The target was the NADH:ubiquinone oxidoreductase NDUFA2/B8 subunit from Moesziomyces.

Target sequence: MSANALTRAFPKALKEVRLHLCQTGQASAGARKFLESNYKPIKQSNPDVPFLVREASGTPARAFARFERGVEKRVELDGLSSADVEKKIGELLSSSA

Starting nanobody (VHH) binder, numbered sequentially along the chain: QVQLVESGGGLVQPGGSLRLSCVASGFLLSYDFMNWFRQAPGKEREFVAGVLWGLGFTYYADSVKGRFTVSRDDAKNTVYLQMNSLKPEDTGVYYCKREAYDPSLNLWGQGTQVTVSS

Structure prediction before any mutation:
């Protein structure tokens, strides 16, 4: 199987990624599983791109990508499986301003 | 004064062990990633290991998995990297990094040199 989109270099315009999720809620379980499985390959491939996590009780799972010139995009992740989270985040991080 | 200070580096023979410390001052370690990176001469900085404080997940680069362990001591506000079975390829400057949700709070330590040589 080919490496997934998250194990390759991100666009140079991408400056940071932020992830919101709940520590314990079922609606964030996919996002938590995604993070557990994918943080390492992301940092191995893109060590200089911050990947920032906020955990708060009751927080809907959501990801944000900030690009050059202050462009920010987001994706809703709450209730998604880890596979769907991976797909949505891959799409988010491959987008451009 | 807010800072991260690494220590514990040194010269060690292949197969040896070292424990690095990263002491946080001016803030409490909380729900952030605390990551270790290293940089060998002439190479790009690479991720080594890390811990997500709130969920307790630990992460290791494939090249160190099974040999290195991240841990923490809340009472001392310190993150550790235990390095066993060291190889010459592990040589480099090791940095501790706080990756906070608010990126203005992100912070690098100054680095500590690890040299693995016979």

All structures were computed, and every effect on binding is a judgment drawn from a modelled interface, not a measurement.

The Tyr31→Asp swap in the binder's CDR1 was predicted to be tolerated. It exchanged an aromatic ring for a short acidic side chain, but neither the starting design nor the mutant docked reliably, so no contacts could be assigned. The starting design remained the current lead.

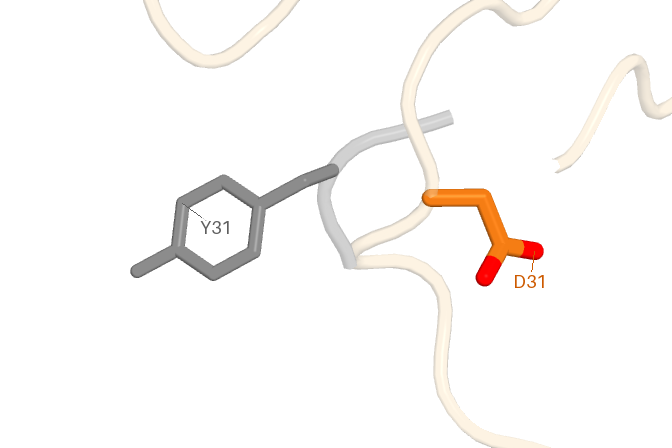
Tyr31→Asp with the old binder overlaid on the new pose, in the close-up colours of gray for the old side chain, orange for the new and blue for target residues, of which none is near enough to appear here. The close-ups each come from a single predicted structure, whose polar contacts are dashed; the text counts only contacts that most of the models share.

Phe33→His, also in CDR1, left predicted binding essentially unchanged. Histidine preserved a flat ring while making it smaller and more polar. The binder's placement stayed uncertain, and the swap was not kept.

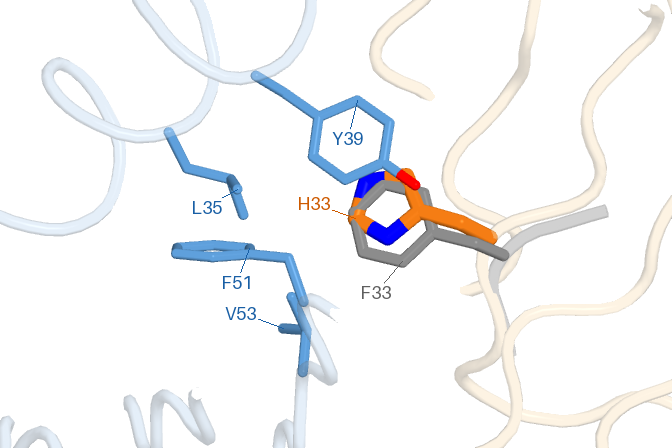
Phe33→His shown with target Leu35, Tyr39, Phe51 and Val53.

The CDR2 mutant Leu55→Ile was predicted to bind worse. The two side chains are equal in size and similarly hydrophobic, but isoleucine branches closer to the backbone. Shape may therefore have mattered here, although there was no dependable pose in which to check this. Leu55 was retained.

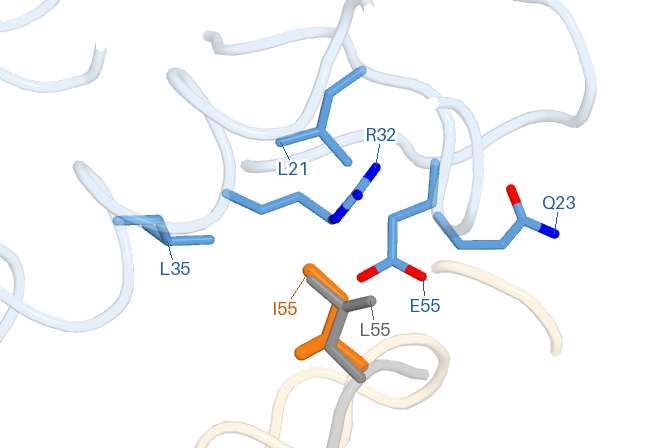
Leu55→Ile shown with target Leu21, Gln23, Arg32, Leu35 and Glu55.

With Tyr31→Arg, the binder performed about as well in silico as the current lead, which stayed in place. Docking was again unresolved. Since neither a positive nor a negative charge had made a clear difference, this CDR1 position appeared permissive in the starting background.

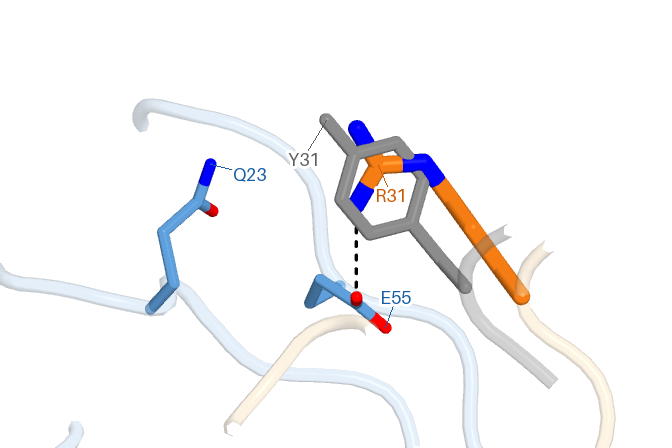
Tyr31→Arg shown with target Gln23 and Glu55.

In CDR3, Tyr101→Asp was computed to be unfavorable and was discarded. A broad aromatic surface gave way to a small carboxylate, which is costly to bury. Either the lost ring or the added charge could have been responsible, and the poses were too uncertain to distinguish them.

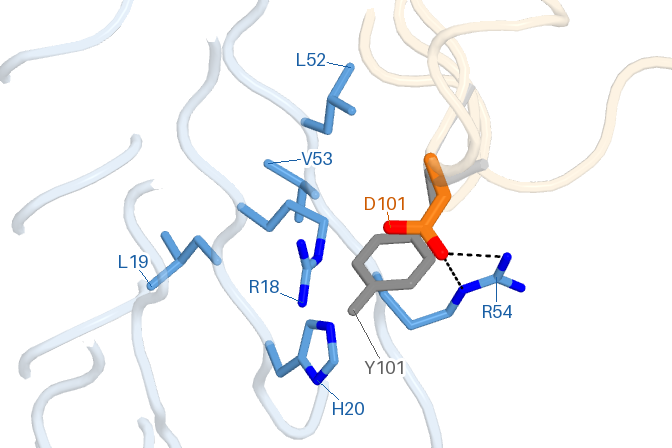
Tyr101→Asp shown with target Arg18, Leu19, His20, Leu52, Val53 and Arg54.

The Phe57→Arg mutant underperformed in silico. It placed a flexible, positively charged side chain where CDR2 had carried a hydrophobic ring. No target partner could be identified with confidence, but the result suggested that the ring was the better fit, and Phe57 stayed.

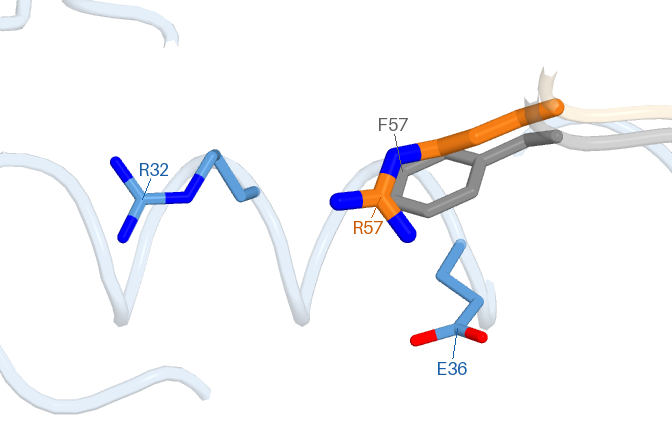
Phe57→Arg shown with target Arg32 and Glu36.

Tyr59→Val was predicted to be damaging and was dropped. Valine has neither the reach of tyrosine nor its hydrogen-bonding hydroxyl. Either loss might have mattered at this CDR2 position, though the binder still lacked a settled orientation on the target.

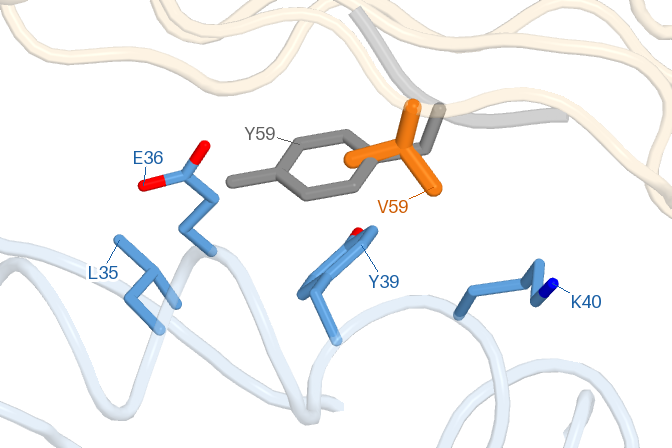
Tyr59→Val shown with target Leu35, Glu36, Tyr39 and Lys40.

The CDR3 swap Pro103→Tyr was computed to be neutral. Releasing the backbone from proline's constraint and adding an aromatic side chain did not produce a well-defined complex. The current lead was unchanged.

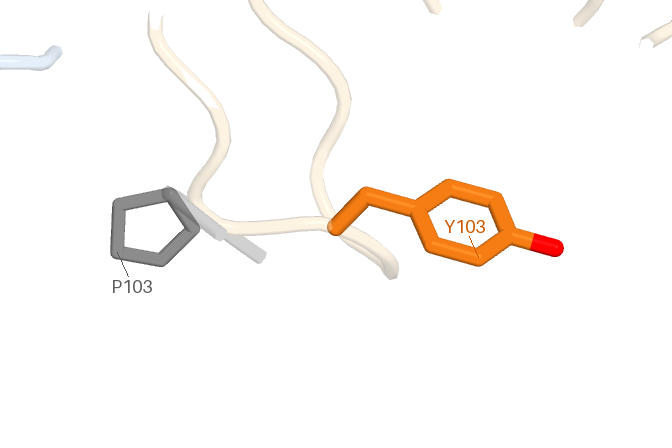
Pro103→Tyr with the old binder overlaid on the new pose and no target residue near enough to show.

For Phe33→Trp, the prediction was weaker binding, and the swap was rejected. Given that the smaller histidine had been tolerated, extra bulk at this CDR1 position was a plausible cause. That reading rested on side-chain size alone, since neither pose was trustworthy.

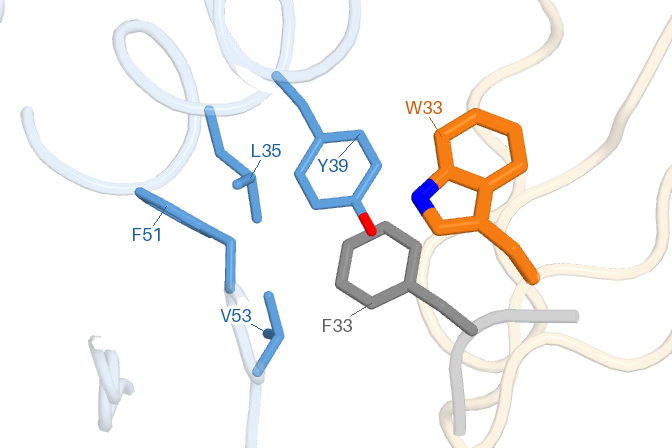
Phe33→Trp shown with target Leu35, Tyr39, Phe51 and Val53.

Asn35→Asp had no clear effect on predicted binding. The swap kept the shape of this CDR1 side chain while converting its amide to a charged carboxylate. The binding mode remained undefined, and Asn35 was left in place.

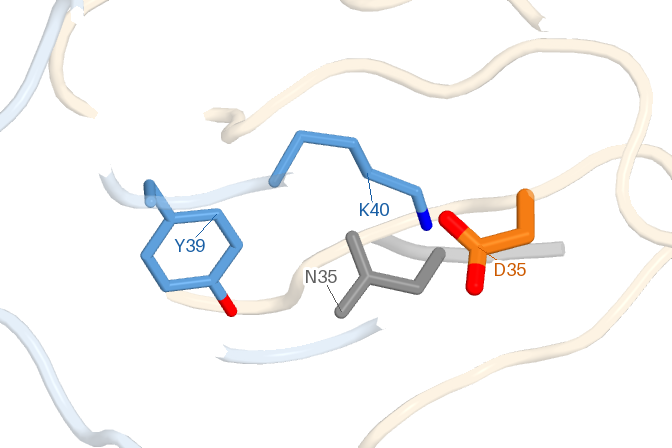
Asn35→Asp shown with target Tyr39 and Lys40.

The Tyr101→Ile mutant was predicted to bind worse than the current lead and was set aside. Its contacts could not be resolved. However, a hydrophobic replacement had now underperformed as well as an acidic one, which suggested that this CDR3 position depended on tyrosine's ring or hydroxyl and that nonpolar character alone was insufficient.

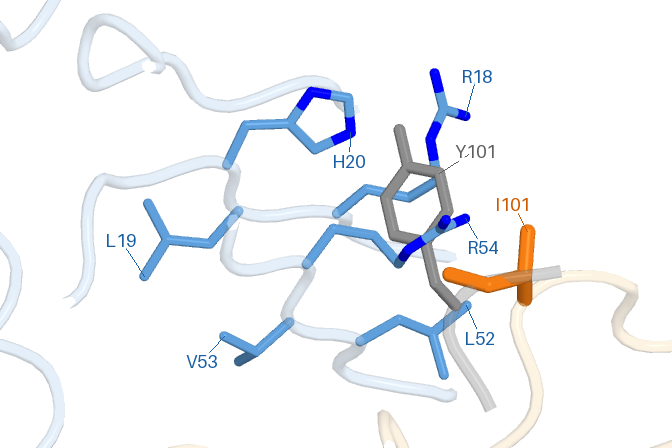
Tyr101→Ile shown with target Arg18, Leu19, His20, Leu52, Val53 and Arg54.

The combined CDR3 swap Pro103→Arg/Ser104→Pro/Leu105→Ala outperformed the starting design in silico and became the current lead. The binder now adopted a credible pose, with Ala105 resting against Leu52 on a target strand, while Arg103 and Pro104 made no consistent contact with the target. Shifting the proline along by one position and shortening the next side chain may have reshaped the loop so that it could sit against the target. Because the swaps arrived together, the gain could not be assigned to any one of them.

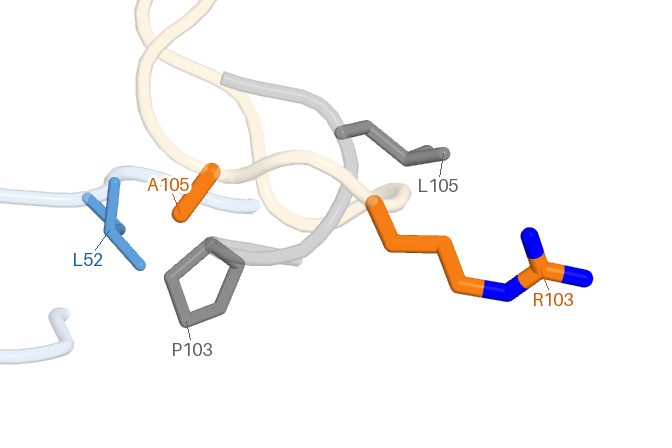
Pro103→Arg and Leu105→Ala shown with target Leu52, with the old binder overlaid on the new pose.

Leu28→Thr in CDR1 was predicted to be advantageous and was carried forward. Neither the leucine nor the smaller, more polar threonine engaged the target consistently, so local contacts did not explain the gain. Elsewhere, the binder's framework Lys65 no longer lay near target Lys40. This may have eased repulsion between the two positive charges, but any link to the swap was indirect.

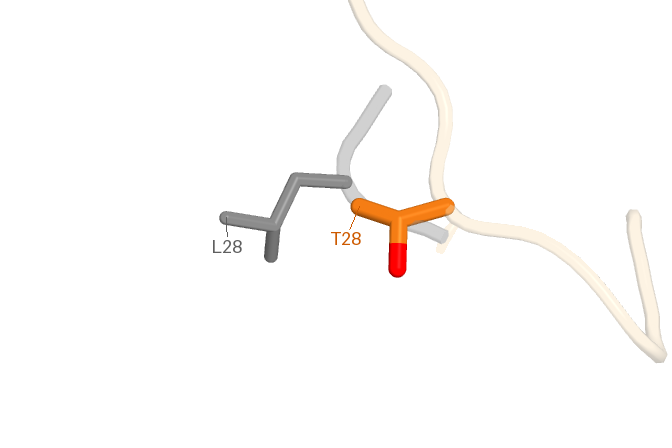
Leu28→Thr, with no target residue near enough to show.

The Asn106→Asp mutant underperformed the current lead in silico. In CDR3, Asn106 had formed a hydrogen bond to the backbone of target Asp48 and leaned against Pro50 in the same target loop. Aspartate kept the Pro50 contact but lost the hydrogen bond, and the neighbouring binder residue Ala105 lost its own contact with Pro50. The likely explanation was that an amide can donate a hydrogen bond to a backbone carbonyl whereas a carboxylate cannot. A negative charge beside target Asp48 may have added to the cost. Asn106 was retained.

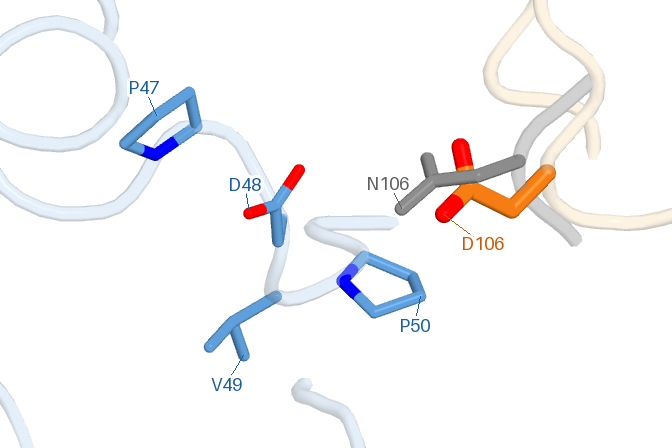
Asn106→Asp shown with target Pro47, Asp48, Val49 and Pro50.

Tyr31→Asp, applied this time to the current lead, was computed to be favorable and was adopted. The CDR1 tyrosine had only grazed target Glu55, so little packing was given up. The aspartate, however, sat near that same glutamate, an arrangement expected to be repulsive, and the contacts therefore did not account for the improvement. The identical swap had been neutral in the starting design, indicating that its predicted effect depended on the rest of the binder.

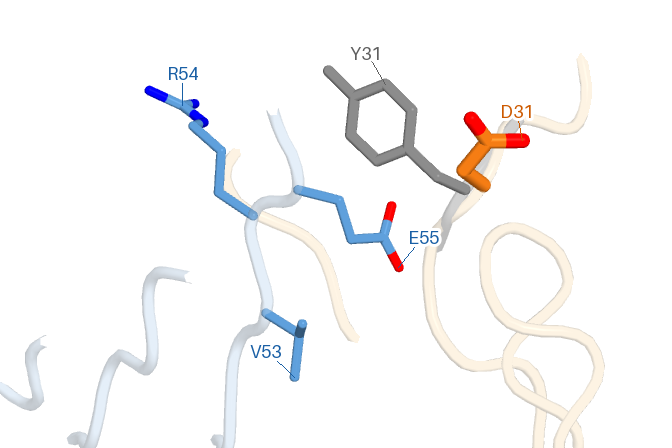
Tyr31→Asp shown with target Val53, Arg54 and Glu55.

The CDR3 reversion Arg103→Pro was predicted to be damaging. In the current lead, Arg103 formed a salt bridge with Glu16 on a target strand, despite also lying near the positively charged target Arg66. Proline made no lasting contact with the target. Further along the binder loop, Ala105 lost its contact with target Pro50 and Asn106 lost its hydrogen bond to the Asp48 backbone, while Tyr101 gained packing against target His20. The mutant probably suffered both from the missing salt bridge and from a shift of the loop, which now held consecutive prolines. This single swap supported a contribution from arginine in this background, and Arg103 was kept.

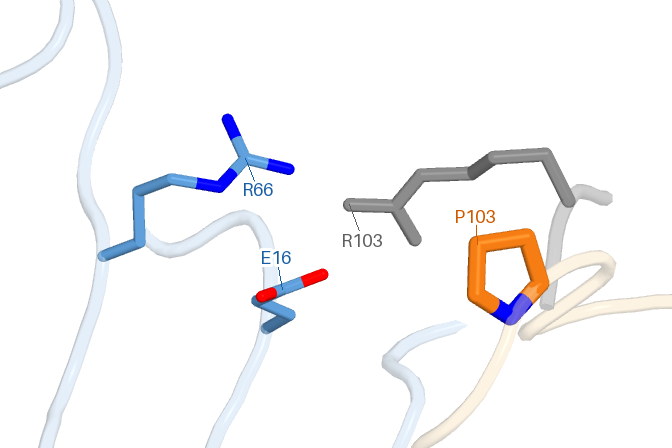
Arg103→Pro shown with target Glu16 and Arg66.

Leu55→Lys was predicted to bind far worse and was rejected. The CDR2 leucine had nestled against target Gln23 and Glu55, whereas lysine held no stable contact and did not pair with the glutamate. The disturbance also spread: binder Phe33 lost target Leu35, and binder Phe57 lost target Arg32, both on the helical part of the site. Binder Trp53 came to rest against Glu55 and binder Asp31 moved away from it, but these changes evidently did not compensate. Together with the earlier isoleucine result, this suggested that leucine's particular shape and nonpolar surface helped seat CDR2 and the residues around it.

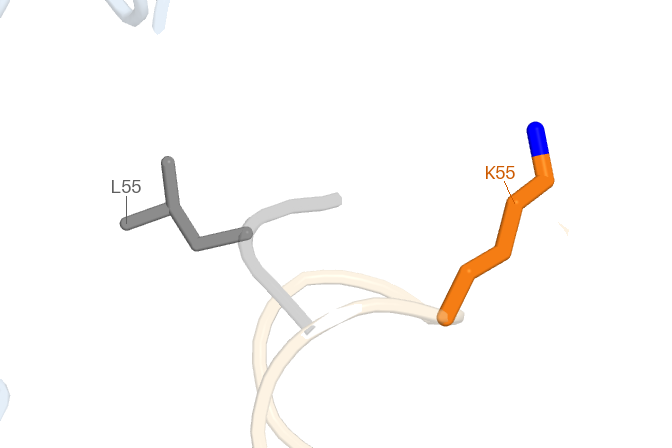
Leu55→Lys with the old binder overlaid on the new pose and no target residue near enough to show.

The CDR1 mutant Phe33→Pro was predicted to bind better and became the current lead. Phenylalanine had touched target Leu35, Tyr39 and Val53, and proline kept only the Val53 contact. Meanwhile, Leu52 of the binder's CDR2 gained packing against target Tyr39, and binder Glu99 lost its contact with target Pro50. Removing the large ring may have let the binder's Leu52 settle against the helix, and proline may also have stiffened CDR1. A limit on space would fit the earlier results at this position, where the larger tryptophan was unfavorable and the modestly smaller histidine was neutral, although those came from uncertain poses.

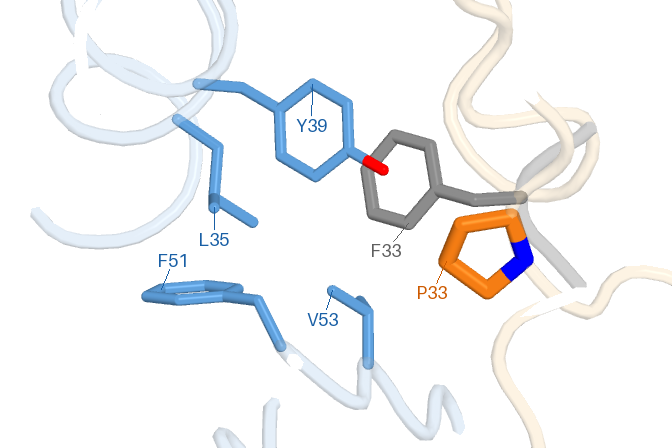
Phe33→Pro shown with target Leu35, Tyr39, Phe51 and Val53.

The best design overall carried Leu28→Thr/Tyr31→Asp/Phe33→Pro/Pro103→Arg/Ser104→Pro/Leu105→Ala. It was predicted to bind far better than the starting design, and its interface was modelled with confidence.

Final sequence: QVQLVESGGGLVQPGGSLRLSCVASGFTLSDDPMNWFRQAPGKEREFVAGVLWGLGFTYYADSVKGRFTVSRDDAKNTVYLQMNSLKPEDTGVYYCKREAYDRPANLWGQGTQVTVSS

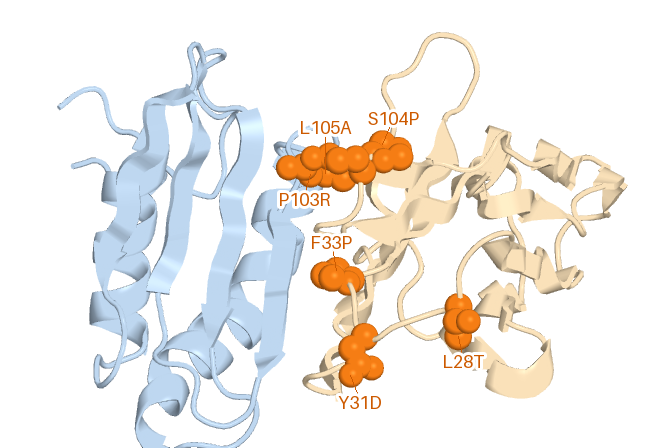
The whole final complex, with the target in pale blue, the binder in pale orange and the side chains that differ from the start as orange spheres.

Taken together, the predictions favored a binder that covered the target's helical face with hydrophobic and aromatic CDR2 side chains. Binder Leu55 lay against target Gln23, Arg32 and Glu55, and binder Phe57 against Arg32, Leu35 and Glu36. Binder Tyr59 spanned target Glu36, Tyr39 and Lys40 and hydrogen-bonded to the Leu35 backbone. Beside them, the binder's Leu52 met target Leu35 and Tyr39, a compact Pro33 touched target Val53, and binder Asn35 hydrogen-bonded to target Tyr39.

On the target's strands and adjoining loop, the predictions favored an aromatic residue and well-placed polar groups in CDR3. Binder Tyr101 rested on target Arg18, Leu52 and Arg54 and hydrogen-bonded to His20. Binder Arg103 supplied a positive charge for target Glu16, while the small Ala105 and the neutral amide of Asn106 met target Pro50, with Asn106 also bonding to the Asp48 backbone.

Other contacts were modelled but never tested by a swap. Binder Glu99 paired with target Lys43 and hydrogen-bonded to Tyr39 and the Phe51 backbone, and binder Lys97 bonded to the target's Pro47 backbone. In the framework, Arg45 and Asp62 formed salt bridges with target Asp48 and Lys40, respectively, and Phe37 and Phe47 added aromatic packing. Some repulsive pairings were accommodated, including binder Lys65, which was back beside target Lys40 in the final model.

The predictions argued against lysine or isoleucine at binder position 55, a larger ring at 33, a return to proline at 103 and an acid at 106. With less certainty, because those swaps were made before the pose was defined, they also argued against giving up the aromatic residues at 57, 59 and 101. Thr28 and Asp31 were favored without a clear structural reason and may not transfer to another binder.